# Fitting a minibinder to peptide deformylase

The starting design was a 65-residue helical minibinder with no reliable modelled placement on its target, peptide deformylase from Longispora fulva.

Target sequence: MTIVQDPCSTMASLGVAQMGDPQLSRFARRLTLPAERSVAERVEEALLLAAERVQHHHPFANGLGVAANQLGYAESVAVVRPRDGGYLTFFNPRIIERSVEHDEQYEGCLSFFDVRGLVPRPLRIVVAHTGIDGVERKSEFTAGLARLVGHELDHLEGRLYTAHMRTPLMPVEEYLRIRKDWDYGQS

Starting binder: MPEAIEFRKSFDKDNPDDLYKFYSHMNDKTLKEFYEELKKLYKKKGSKKDIKKLYKKFMKKLAKQ

Every structure and binding outcome here was computed, with no experimental affinity data behind it. Each trial applied one or more swaps to the parent sequence, meaning the best design up to that point.

## Along helices 1 and 2

The first trial paired D17E in the binder's helix 1 with D28Q in helix 2. Without a settled pose, neither aspartate had contacts to assign. When introduced into this binder, the swaps improved predicted binding, and the variant became the parent sequence.

E17 formed a salt bridge with the target's R166. Q28 hydrogen-bonded to the backbone of target residues L24 and G158 and rested against S25 and L160. Both new side chains are longer than aspartate, so extra reach may have helped at either position.

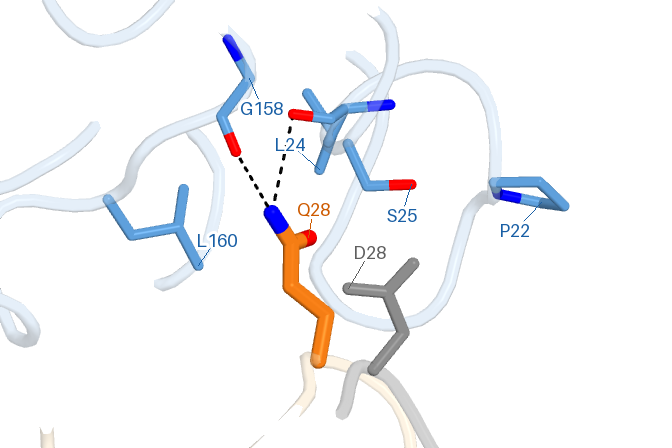
D28Q near target residues L24, S25, G158 and L160, with the old side chain in gray, the new one in orange and the target's residues in blue. In every panel, a dashed line is a polar contact in that particular model; the text goes by what most predictions agree on, which may be fewer bonds.

Trial 2 made one swap, P16Q, where the proline only grazed the target's R166. Given this change, the binder looked likely to bind far worse, and the swap was dropped.

The model could no longer place the binder with confidence. So faint a contact hardly explains the loss. Proline restricts the backbone and often suits the first turn of a helix, so its value may have lain in shaping helix 1.

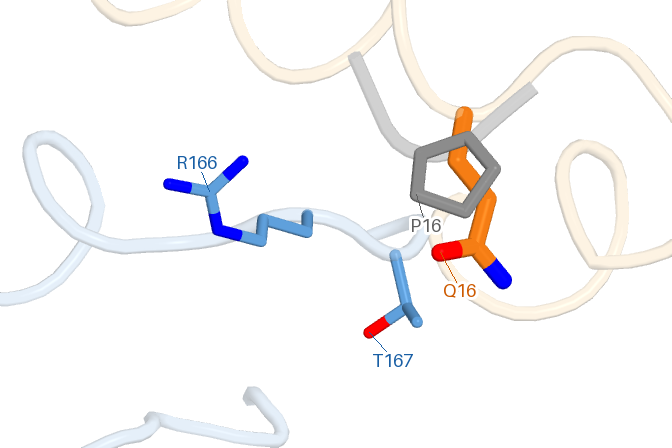
P16Q beside target residues R166 and T167, with the variant laid onto the earlier design's pose.

Trial 3 combined L19I, Q28E and K39M. The binder's L19 lay along target residues R166, T167 and P168, Q28 held its backbone hydrogen bonds, and K39 formed a salt bridge with the target's D114. In silico, the set lowered affinity sharply and was discarded.

No dependable pose remained. Glutamate lacks the amide that lets glutamine donate hydrogen bonds, methionine cannot form a salt bridge, and isoleucine branches closer to the backbone than leucine. Any of these could have contributed.

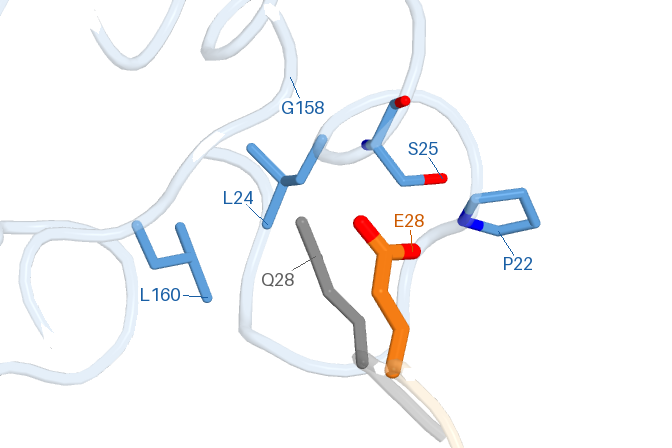
Q28E near target residues L24, S25 and G158, with the variant overlaid on the earlier design's pose.

Trial 4 tried Y23I with K32R. The binder's Y23 nestled among target residues T162, M165, P168 and L169, hydrogen-bonding to the backbone of L169. K32 lay against the target's M19 and G20 and hydrogen-bonded to the M19 backbone. Predicted affinity after these swaps was greatly reduced, so the parent sequence stayed.

Again the placement was uncertain. Isoleucine has no polar side-chain group to offer a backbone, which makes it a plausible suspect, but the bulkier arginine could also have interfered.

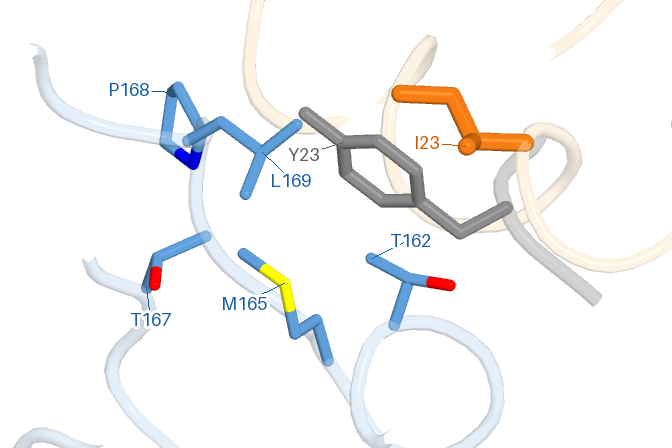
Y23I among target residues T162, M165, P168 and L169, with the variant laid onto the earlier design's pose.

## Around the target's M19 and its 162–171 stretch

Trial 5 brought K32Y and L38F into helix 2. K32 still sat against the target's M19 and G20, while L38 just brushed the target's L169. Together, the swaps improved predicted binding by a large margin and were carried forward.

Y32 covered the same target residues without the lysine's hydrogen bond. F38 reached both L169 and P171 on the target, while the binder's Y23 lost its packing against L169. Aromatic rings probably covered these largely nonpolar patches more fully, though neither swap was tested alone.

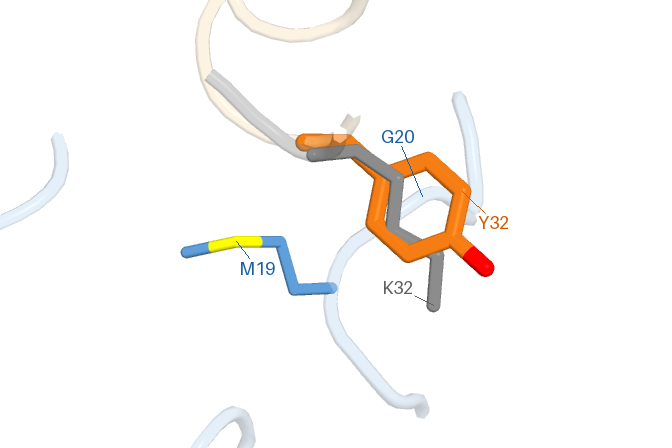
K32Y next to the target's M19 and G20.

Trial 6 combined P16V, L31K and K39A. P16 now leaned on the target's R166, L31 touched its M19 and T162, and K39 paired with its D114. With these swaps, the binder was expected to bind far worse, and none was kept.

The variant had no clear placement. It had lost the proline and a salt bridge and put a charge where leucine made nonpolar contacts, so several causes were possible.

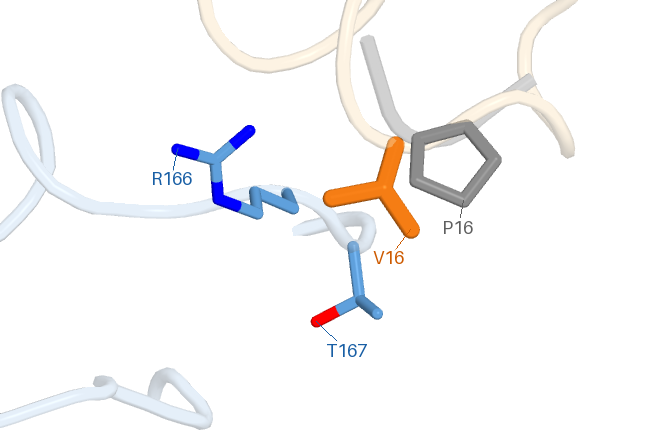
P16V beside target residues R166 and T167, with the variant overlaid on the earlier design's pose.

Trial 7 paired L19M with F58W. L19 lay along the target's R166, T167 and P168, whereas F58, in helix 3, made no lasting target contact. In silico, the pair raised affinity, and both swaps entered the parent sequence.

The binder's new M19 touched the same target residues, and W58 stayed off the interface. Flexible methionine might have followed the target loop more closely, or tryptophan might have helped the fold. The contacts did not distinguish these ideas.

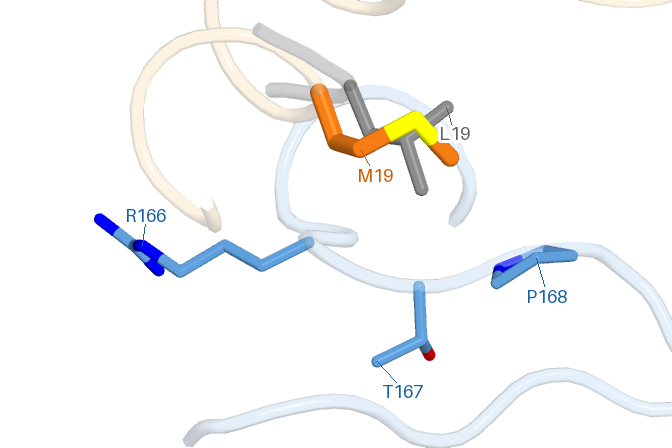
The binder's L19M swap alongside target residues R166, T167 and P168.

Trial 8 tested Y23N alone. The tyrosine now contacted the target's T162, M165 and T167, with a hydrogen bond to the T167 backbone. Computed affinity afterward was essentially unchanged, and Y23 stayed.

N23 touched the target's M165 and hydrogen-bonded to its backbone. A much smaller residue could thus stand in, suggesting that a polar link to this loop mattered more than the ring.

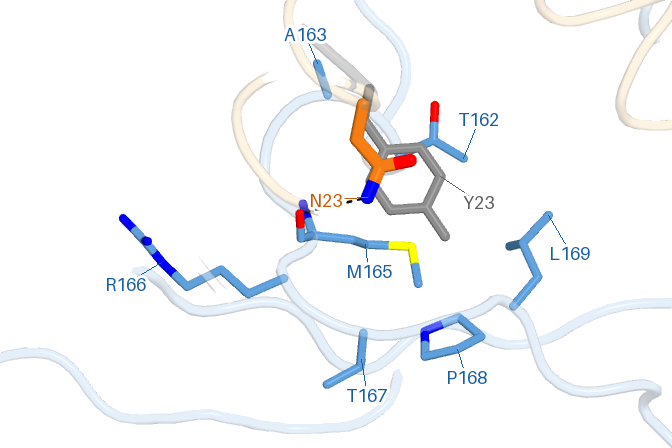
Y23N near target residues T162, M165 and T167.

## Helix 3 and the binder's N-terminal loop

Trial 9 made L62V near the end of helix 3, where the leucine had no persistent contact with the target. The swap improved predicted binding and was carried forward.

Valine made no persistent contact either, so the interface offered no explanation. An effect on the binder's own packing was possible.

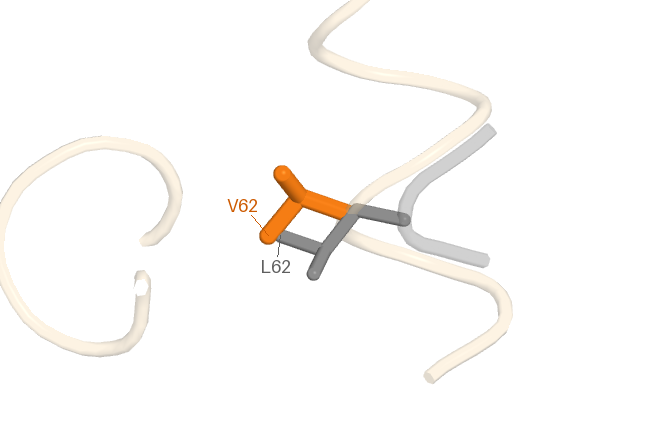
L62V, with no target residue close enough to be drawn.

Trial 10 joined F11W, in the binder's loop, with Y32H. F11 rested on the target's P168, and Y32 on its M19 and G20. Given both swaps, the binder seemed likely to bind about as well as before, and the parent sequence stood.

Each new ring kept its predecessor's partners. Both positions appeared to tolerate a different aromatic, unless opposing effects cancelled.

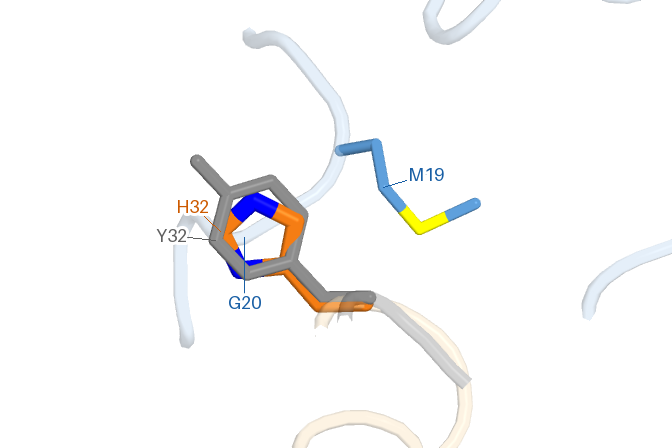
Y32H against the target's M19 and G20.

## The D114 and R166 regions

Trial 11 tested Y35K alone. This helix 2 tyrosine sat among the target's M19, F112, D114 and V115 and hydrogen-bonded to D114. In silico, the swap lowered affinity steeply, so it was rejected.

K35 reached the same residues and even formed a salt bridge with D114, but the pose shifted. The binder's F11, Y20 and Y23 lost their packing against the target's P168, H164 and T167, respectively. Y23 and Q28 picked up contacts with the target's L169 and L24, while the binder's E36 came close to the like-charged D114. A salt bridge apparently could not replace a broad ring in this mostly hydrophobic site.

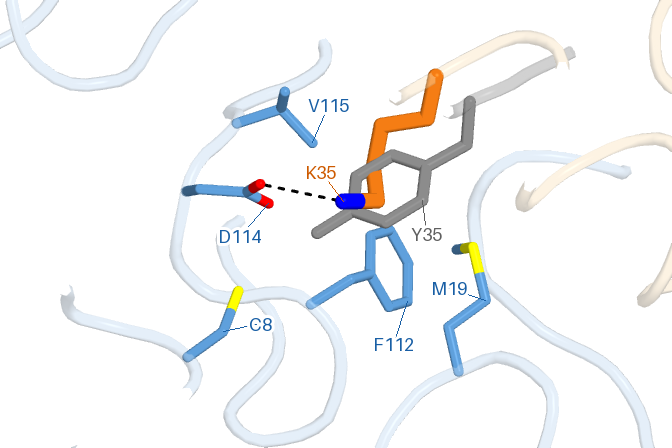
Y35K among target residues M19, F112, D114 and V115.

Trial 12 combined S10P, K13I and Y20A. The loop residues S10 and K13 had no regular target partners, while Y20 lay against the target's H164 and R166. Predicted affinity improved, and all three swaps joined the parent sequence.

I13 now met the target's P168, a contact that the binder's F11 gave up. A20 kept only R166, P10 stayed clear of the target, and Y23 no longer packed against the target's T167. Isoleucine may have suited the nonpolar P168 ring, or the new proline may have stiffened the binder's loop, but no swap could be credited individually.

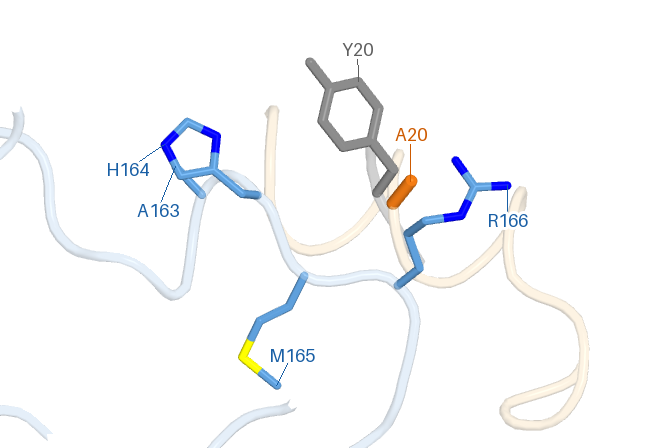
Y20A near target residues H164 and R166.

Trial 13 made Y42R, replacing a tyrosine that lay against the target's P171 and E173. The swap had no appreciable effect on predicted binding and was not kept.

R42 retained those neighbours, formed salt bridges with the target's D114 and E173, and hydrogen-bonded to the D114 backbone. The cost of pulling charged groups out of water may have offset these additions.

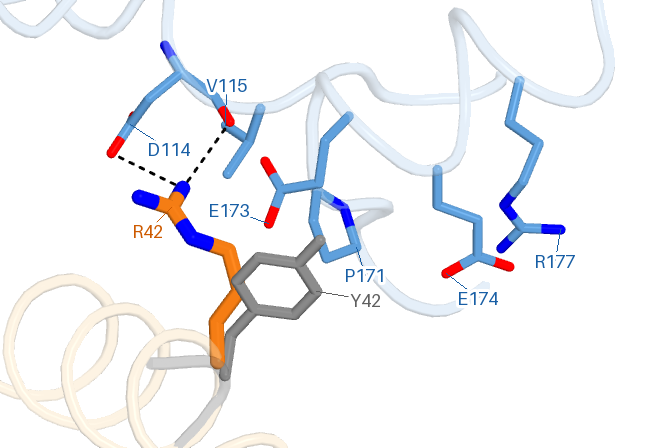
Y42R near target residues D114, P171 and E173.

## Helix 1 and the outer surface

Trial 14 put M19Q, K21A and S24Q into helix 1. The binder's M19 ran along the target's R166, T167 and P168, K21 had no steady partner, and S24 skimmed the target's A163. So changed, the binder was expected to bind worse, and the set was dropped.

Q19 kept the methionine's neighbours, while A21 and Q24 made no sustained target contact. A polar amide may have suited that packing site less well, although the other swaps could have shared the blame.

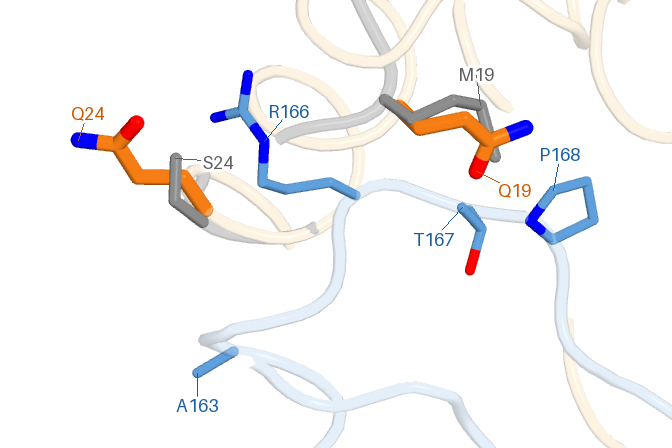
The binder's M19Q and S24Q swaps near target residues A163, R166, T167 and P168.

Trial 15 reversed two charges with R8D in the loop and D50K in helix 3. Neither original residue consistently touched the target. In silico, the pair lowered affinity and was discarded.

The replacements also stayed away, yet the binder's K39 lost its salt bridge to the target's D114, and Y42 gained a hydrogen bond to that aspartate. The effect was presumably indirect, and the contacts left its cause unclear.

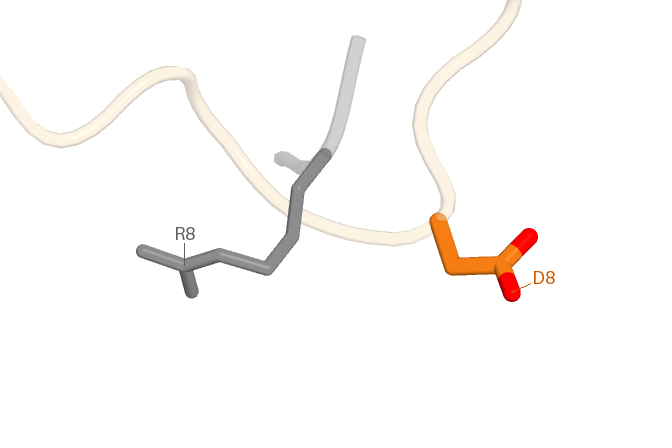
R8D, with the old binder laid onto the new pose and no target residue close enough to be drawn.

## What this target wants from a binder

The best design came from trial 12 and carried S10P, K13I, D17E, L19M, Y20A, D28Q, K32Y, L38F, F58W and L62V. It had a confidently modelled interface and was predicted to bind far better than the start.

Final binder: MPEAIEFRKPFDIDNPEDMAKFYSHMNQKTLYEFYEEFKKLYKKKGSKKDIKKLYKKWMKKVAKQ

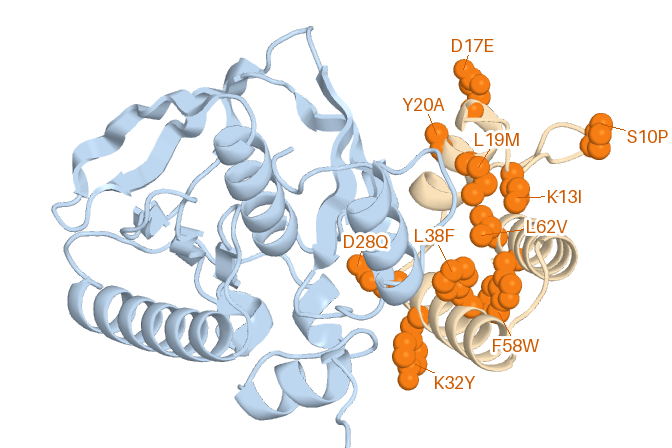
The whole final complex, with the target in pale blue, the binder in pale orange and side chains that differ from the start as orange spheres.

The predictions favored a binder that covered a surface made mostly of loops with nonpolar side chains and a few polar links. Along the target's 162–169 stretch, that meant proline at binder position 16, glutamate at 17 for R166, and hydrophobic residues at 13 and 19 for P168. Position 20 could be small, and position 23 accepted tyrosine or asparagine, both able to hydrogen-bond to the loop's backbone. Helix 3 contributed Y55, which contacted the target's P168 and the backbone of L169.

On helix 2, the favored arrangement had glutamine at 28 for the target's G158 backbone, leucine at 31 and an aromatic at 32 against its M19, and tyrosine at 35 beside its F112 and V115. Phenylalanine at 38 covered the target's L169 and P171, lysine at 39 paired with its D114, and position 42 took tyrosine or arginine. Many of these preferences rested on grouped swaps and remained tentative.

The clearest changes to avoid were P16Q and Y35K, each predicted to be very costly on its own. The models also argued against the paired charge reversals at 8 and 50, and gave no reward for trading a well-seated tyrosine for extra salt bridges.